A proline sits in an exposed loop of DNA-deoxyinosine glycosylase, forming a small apolar patch with two nearby alanines, amid arginines, serines and a histidine. This is the site our 71-residue minibinder is modelled against. None of these binders has been made or assayed, so every structure and binding effect is a prediction.

The target: MQIHSFGPIVDENSKVLILGSIPGVKSLEKNQYYGHPRNQFWKIIYTMFDEKVEEDYEKKVRFLLTHKIALWDVVKSCYREGSLDSNIKKPEINDFGMLFSKYPNIKFIFFNGSKAEEIFKRKVDKELVRGKQLFRLPSTSPARAISFNEKLKYWMKIKEYLKE

The starting binder: QPGLSERDRERMARLLRRIARGDEDISLEEFDEMMDILDESGQSELARAYLRFADRGSREAFRELRRIFER

Predicted complex (target, then binder):
Amino acid sequence: MQIHSFGPIVDENSKVLILGSIPGVKSLEKNQYYGHPRNQFWKIIYTMFDEKVEEDYEKKVRFLLTHKIALWDVVKSCYREGSLDSNIKKPEINDFGMLFSKYPNIKFIFFNGSKAEEIFKRKVDKELVRGKQLFRLPSTSPARAISFNEKLKYWMKIKEYLKE
Amino acid sequence: QPGLSERDRERMARLLRRIARGDEDISLEEFDEMMDILDESGQSELARAYLRFADRGSREAFRELRRIFER
Repeated sequence: MQIHSFGPIVDENSKVLILGSIPGVKSLEKNQYYGHPRNQFWKIIYTMFDEKVEEDYEKKVRFLLTHKIALWDVVKSCYREGSLDSNIKKPEINDFGMLFSKYPNIKFIFFNGSKAEEIFKRKVDKELVRGKQLFRLPSTSPARAISFNEKLKYWMKIKEYLKE
Repeated sequence: QPGLSERDRERMARLLRRIARGDEDISLEEFDEMMDILDESGQSELARAYLRFADRGSREAFRELRRIFER
């Protein structure tokens, strides 16, 4: 099945970019980043700022932007058998040259899981990230078998680079 | 009584091995598919342990799930 990722959540004030690999089936059905109810992404993001998760998706988008956090995925389109990230075939990569040219305040890139980092470093020209810092965070999926609080400790690094 | 088929038991074993080695490629949709299989099997203790792991994602919940599966 051919799938297409979402456009970025970003504005001129964004400092941090969080990258996943590709949307899951539930996210595509809802047309929302991290739409699966068991994905801990939104709970982690809100908890980083001592806030309770909001249910309204447009409020979630505004929450990210208010905190200077951009969101995208590495893969623009691909063919995927079932719902496994390991089954990604023929990936087309999003245009990071255009993104960084339009949004030059993005200085820090955080990968949500190892697959996003692997694809990005393999497919994206190193010159496009010259002067930027790249970090890998544990996946917000429960398949990454460490506790929520342990994941949160790693994800709190984002706040360090946002200069609360 | 119906139980896990040999195919579904092997599928579960493979899933648990991938989780144990830290494989982050496992999707939540795959978790949902396995949950449906466990519910239909009548394996109530295993299904509840699986649900707890799918909700929590912790090492402790994973170890409990694996212990119950391997019993």

Initially, binder Leu28 and Phe31 rest on that proline, Pro142. Around them, binder Glu24, Asp32 and Asp55 meet target Arg144, His36 and Arg38, respectively. Each mutant is built on, and compared with, the best design so far, which I call the reference.

In terms of predicted binding, D25N/A54L is an improvement over the starting design. Binder Asn25, in a loop, stays against target Lys115 and adds a backbone hydrogen bond to Ser86. In helix 3, Leu54 settles against target Arg38 and Pro142, which alanine only grazed. Either mutation could be responsible, and both enter the reference.

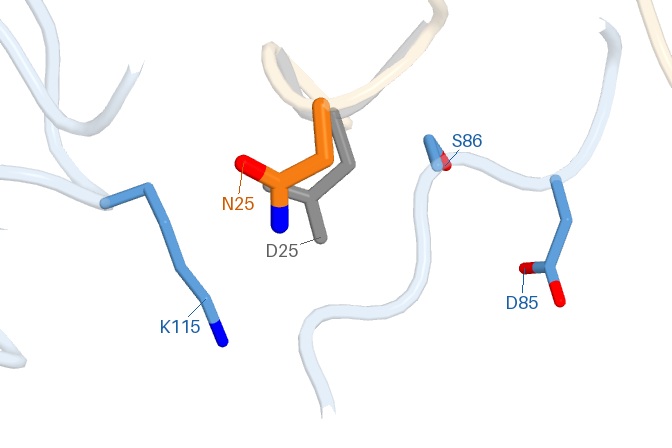
D25N near target Asp85, Ser86 and Lys115, with the old side chain gray, the new one orange and target residues blue. These views use one predicted model apiece and draw its polar contacts as dashes; only those that persist from model to model count as bonds in the text.

The computed verdict on E24R is sharply reduced binding. The binder's loop glutamate hydrogen-bonds to the backbone of target Ser114 and Ser139 and forms a salt bridge with Arg144. Arginine yields no reliable pose, probably because it removes those acceptors and brings like charges together.

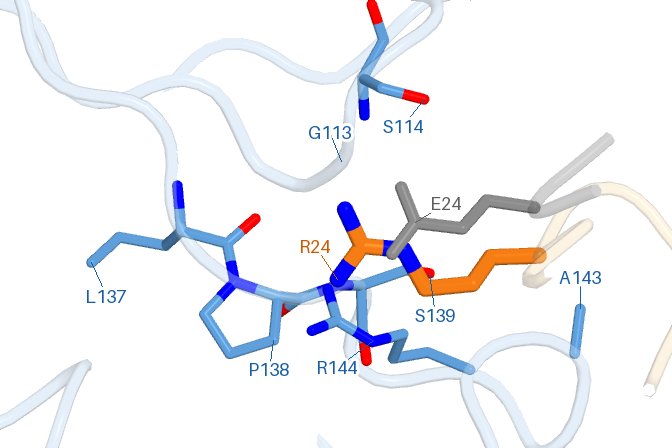
E24R overlaid on the reference pose, near target Ser114, Ser139 and Arg144.

For F31W/S58V, the predicted outcome is a large loss of affinity. In the reference, Phe31 of helix 2 lies on target Pro142 and Ala143, and loop Ser58 on target Ser147. The mutant cannot be placed with confidence. The indole may be too bulky, but valine could also be at fault.

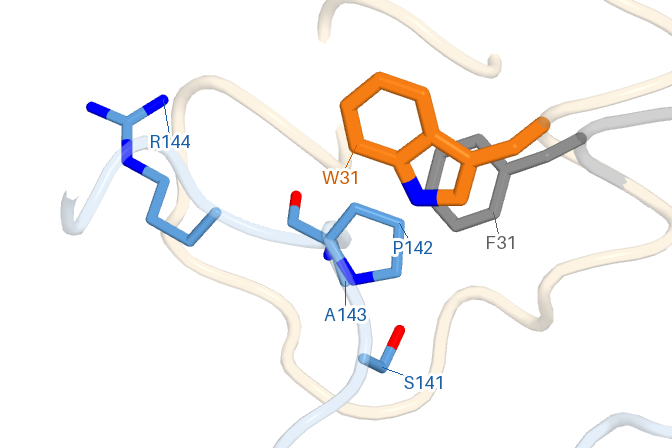
F31W beside target Pro142 and Ala143.

The D32Y form of the binder is expected to grip the target far less tightly. Asp32, in helix 2, hydrogen-bonds to target His36, and with tyrosine no convincing complex emerges. A long aromatic side chain presumably cannot reproduce that short polar link.

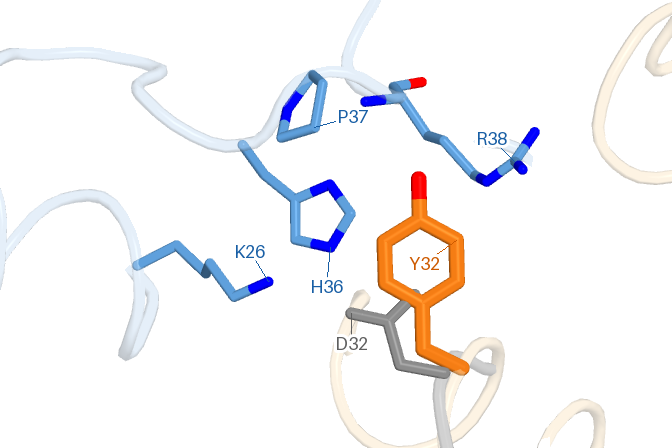
D32Y overlaid on the reference pose, near target Lys26, His36 and Arg38.

Introducing D32S greatly decreases predicted affinity. Serine is small and can hydrogen-bond, yet it too leaves the pose uncertain. Bulk alone therefore cannot explain both results, and target His36 seems to need the carboxylate's reach or charge.

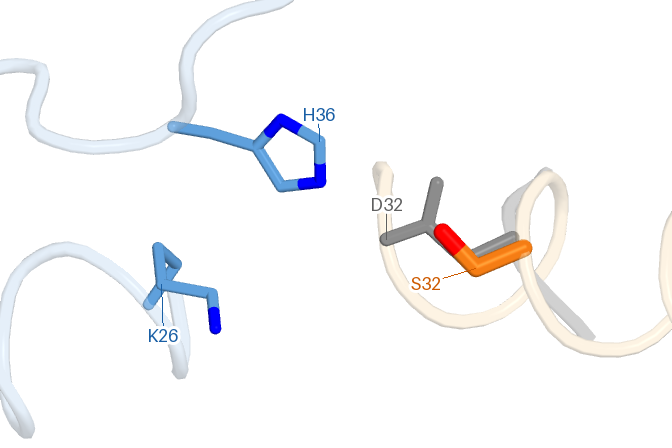
D32S beside target Lys26 and His36.

Think of E24T as a downgrade to modelled binding. Threonine gives up the glutamate's hydrogen bonds and salt bridge, only brushing target Arg144, and the binder shifts. Its Glu29 leaves target Val25 for a salt bridge with Arg80, its Phe31 picks up target His36 and Arg38, and its Leu54 loses Arg38. The new contacts apparently do not repay the lost anchor.

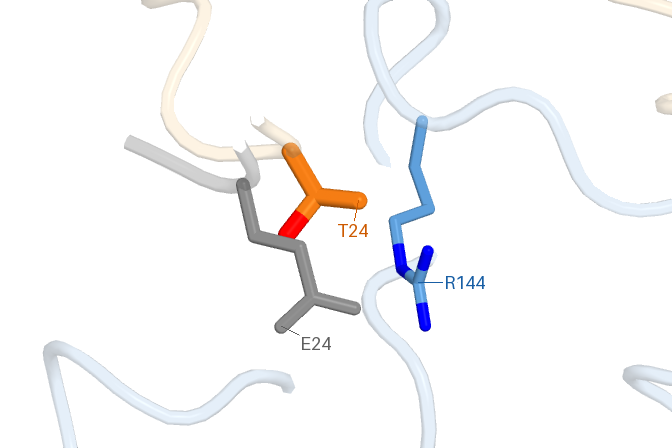
E24T near target Arg144, with the old binder overlaid on the new pose.

In predicted binding, D23L/D55V is a long step backward from the reference. The binder's loop Asp23 hardly reaches target Ala143, whereas Asp55 in helix 3 pairs with target Arg38. There is no dependable pose to inspect. I suspect the lost salt bridge, though the pair does not isolate it.

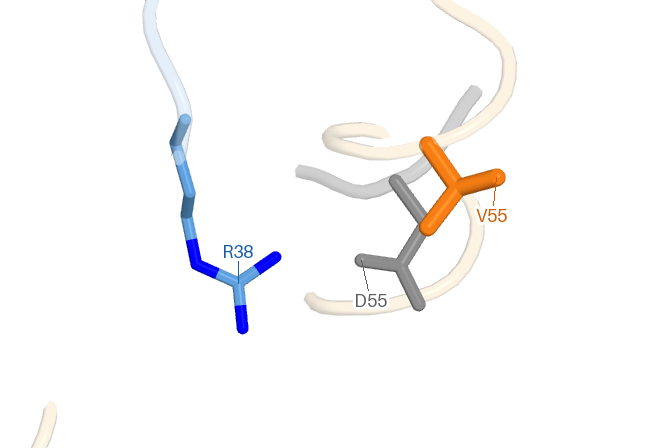
D55V overlaid on the reference pose, beside target Arg38.

The verdict on L28F/F31N is much weaker predicted binding. In the reference, Leu28 of helix 2 sits against target His36, Asn39 and Pro142, with its neighbour Phe31 on Pro142 and Ala143. Enlarging one while making the other small and polar plausibly spoils their joint fit, and the mutant finds no clear placement.

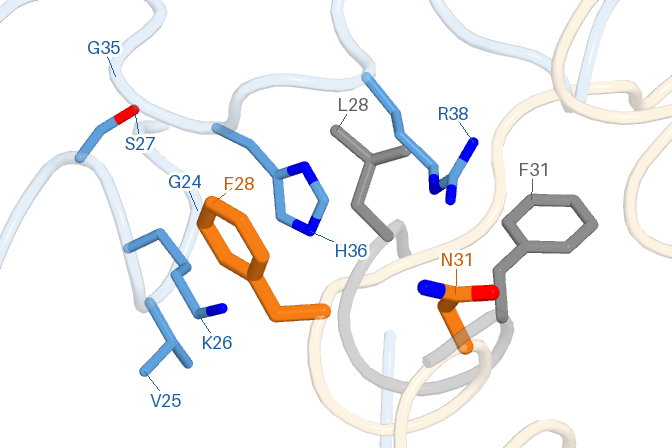
L28F/F31N overlaid on the reference pose, near target Val25, His36 and Arg38.

With S27R/G57A, the prediction is a steep loss of affinity. Both are binder loop positions: Ser27 skims target Ser83, Leu84 and Ser86, while Gly57 makes a main-chain hydrogen bond with the backbone of target Ile146. No trustworthy pose remains, and either a crowded arginine or a strained turn could be why.

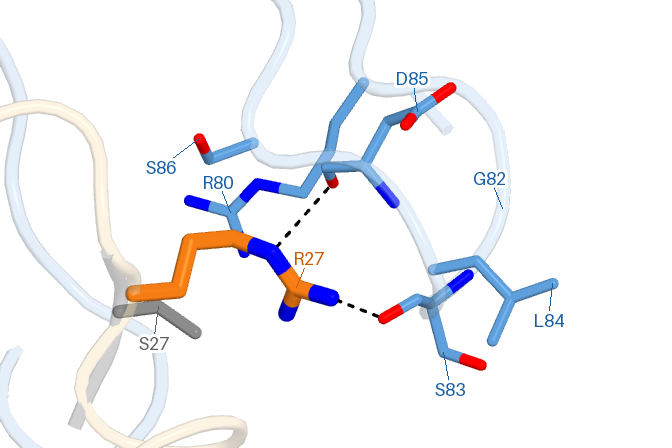
S27R near target Ser83, Leu84 and Ser86.

The E24L/F31G mutant is modelled as holding the target far more loosely. Leucine cannot make the glutamate's polar bonds to target Ser114, Ser139 and Arg144, and glycine has no side chain to cover Pro142 and Ala143. Both losses may contribute to the unresolved pose.

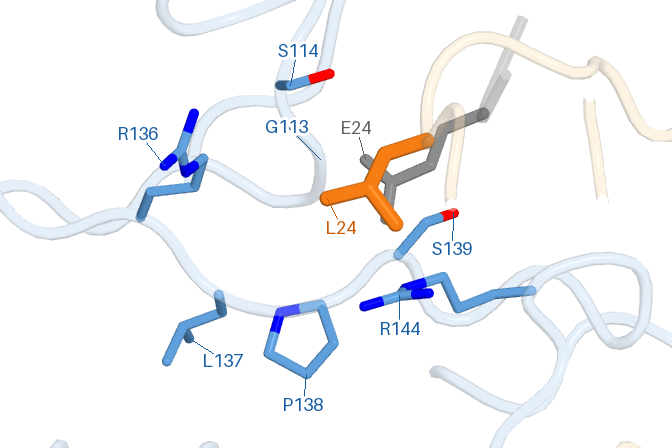
E24L among target Ser114, Ser139 and Arg144.

Introducing N25H/E30V lowers the computed affinity. Binder His25 keeps target Lys115 but loses the backbone hydrogen bond to Ser86. In helix 2, Val30 contacts target Asp85 where glutamate contacted Leu84, and binder Arg18 gains a salt bridge with Asp85. These contacts do not show which mutation costs more.

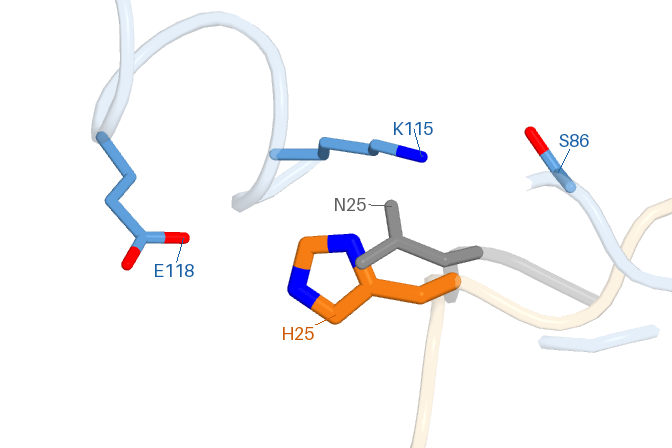
N25H near target Ser86, Lys115 and Glu118.

Think of L28M as a predicted upgrade to binding. Methionine keeps leucine's contacts with target His36 and Pro142 and drops Asn39, so the contacts alone do not explain the gain. Perhaps an unbranched, flexible chain fits more comfortably. Met28 joins the reference.

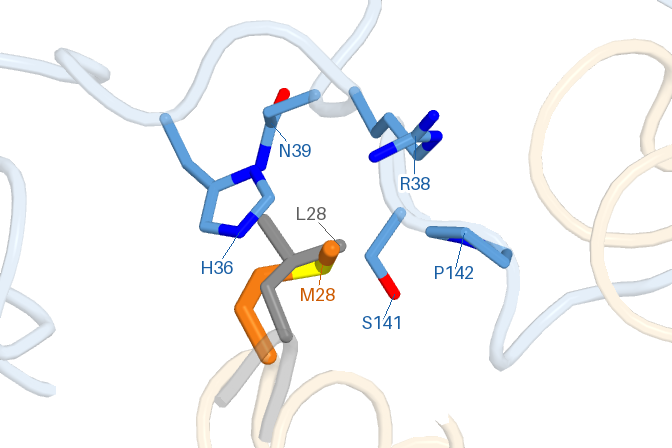
L28M among target His36, Asn39 and Pro142.

In terms of computed binding, G57V falls far behind the reference. Glycine bonds to target Ile146 backbone to backbone, and valine gives no credible complex. That close approach may leave no room for a side chain, which would also fit the earlier mutant containing G57A.

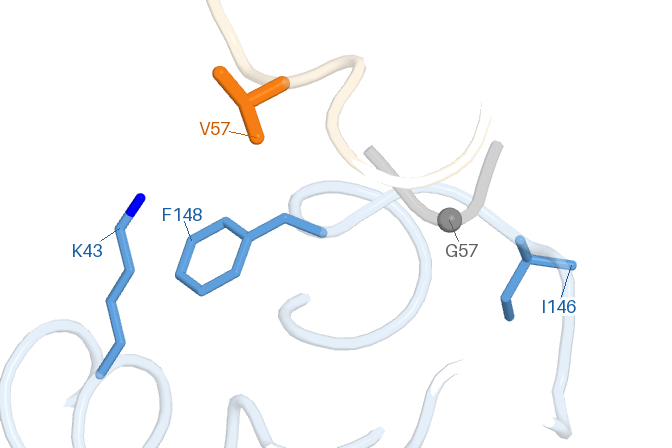
G57V overlaid on the reference pose, near target Lys43, Ile146 and Phe148.

The modelled verdict on F31N/R56H is greatly reduced binding. Arg56 in helix 3 makes only glancing contact with target Gln40, Ser147 and Phe148. Taking the phenyl ring off target Pro142 and Ala143 is thus the likelier reason the pose becomes uncertain, though the mutations are not separated.

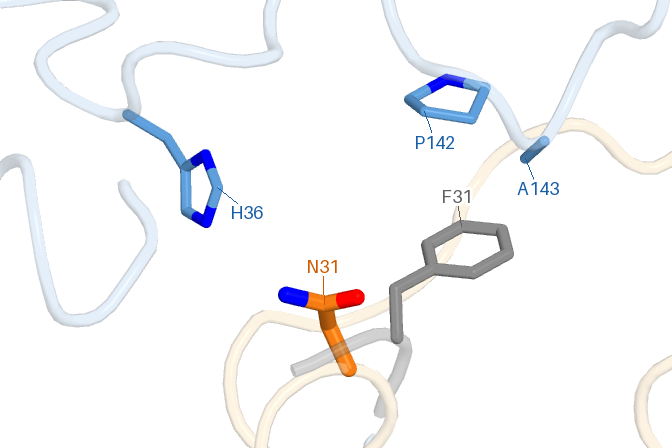
F31N overlaid on the reference pose, near target His36, Pro142 and Ala143.

For F31Y, the expected outcome is a large loss of affinity. Adding just a hydroxyl to the ring on target Pro142 and Ala143 is enough to leave the binder without a reliable pose. Together with the other mutants here, this suggests a snug apolar site sized for phenylalanine.

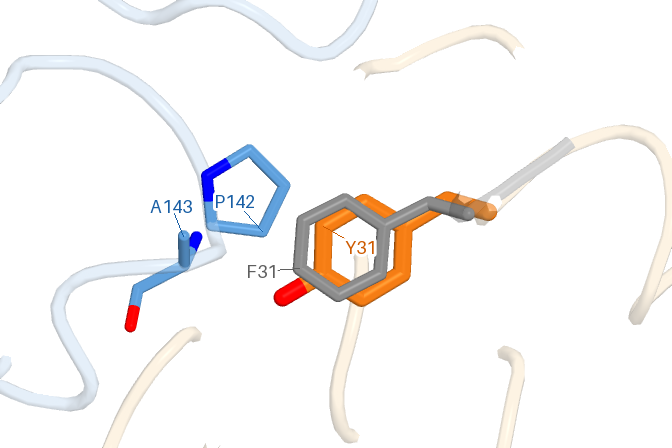
F31Y beside target Pro142 and Ala143.

The D55E/S58M form is predicted to grip far less tightly. Glutamate keeps the charge facing target Arg38 but adds length, while methionine replaces a small residue against target Ser147. The complex is no longer well defined, perhaps because one or both side chains overreach.

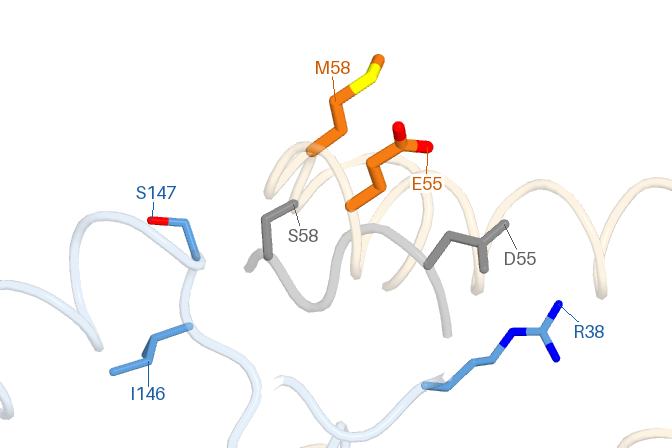
D55E/S58M overlaid on the reference pose, near target Arg38, Ile146 and Ser147.

Introducing E33P/F53T cuts predicted affinity severely. In the reference, Glu33 hydrogen-bonds to target Ser83 and touches Leu84, and Phe53 of helix 3 covers target Pro142 and Ala145. Proline may distort helix 2, and threonine offers less apolar surface, but there is no dependable model to tell these apart.

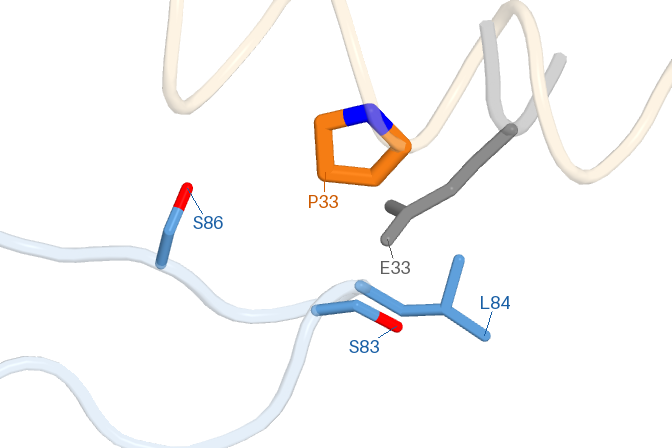
E33P near target Ser83, Leu84 and Ser86.

E29D/L51S counts as an upgrade to modelled binding. In helix 2, Asp29 still lies against target Gly24 and Val25, keeps the hydrogen bond to the Val25 backbone, and adds a salt bridge with Arg80. In helix 3, Ser51 hydrogen-bonds to target Arg38, which leucine scarcely met. Elsewhere, binder Met28 gains target Ser141, and binder Glu33 loses target Leu84. Either new polar link could account for the gain, and both mutations are carried forward.

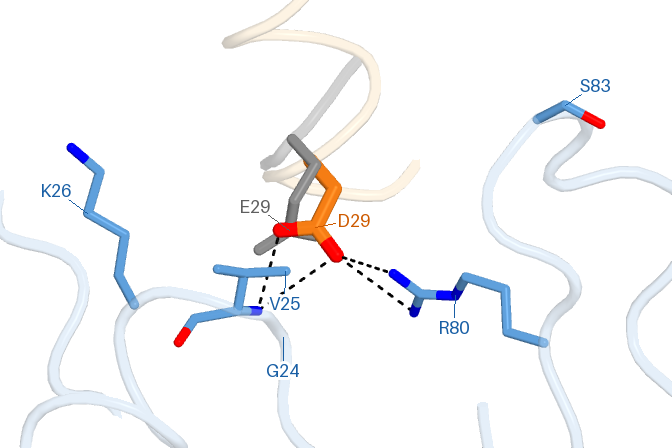
E29D among target Gly24, Val25 and Arg80.

In predicted binding, I26M/D55Q is a big step backward from the reference. The binder's loop Met26 rests on target Ala143, which isoleucine only brushed, while its Met28 and Phe62 gain target Arg38 and Ala145, respectively. However, Gln55 merely leans on Arg38 without a salt bridge, and binder Ser51 loses its hydrogen bond there. Extra packing apparently cannot replace those polar links.

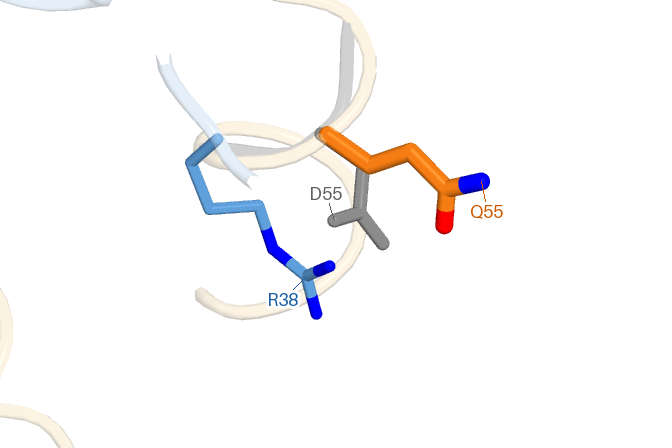
D55Q beside target Arg38.

The best design overall carries D25N/L28M/E29D/L51S/A54L. It is predicted to bind far better than the start, and its interface is modelled with confidence.

Its sequence: QPGLSERDRERMARLLRRIARGDENISMDEFDEMMDILDESGQSELARAYSRFLDRGSREAFRELRRIFER

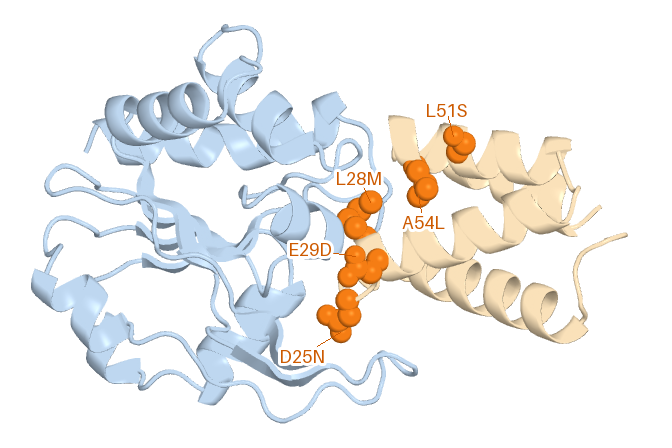
The final complex, with the target pale blue, the binder pale orange and side chains that differ from the start as orange spheres.

Against this target, the predictions favor a closely fitted apolar cover over Pro142 and the nearby alanines, supplied by binder Met28, Phe31, Phe53 and Leu54. Around it they favor precisely placed carboxylates on the binder: Glu24 for target Arg144 and the Ser114 and Ser139 backbone, Asp29 for target Val25 and Arg80, Asp32 for target His36, and Asp55, joined by the Ser51 hydroxyl, for target Arg38. At the edges, binder Asn25 lies against target Lys115, binder Gly57 meets the backbone of target Ile146, and binder Arg59 pairs with target Glu150. They argue against replacing the acids at binder positions 24, 32 and 55, making Phe31 larger, smaller or more polar, and putting a side chain on Gly57.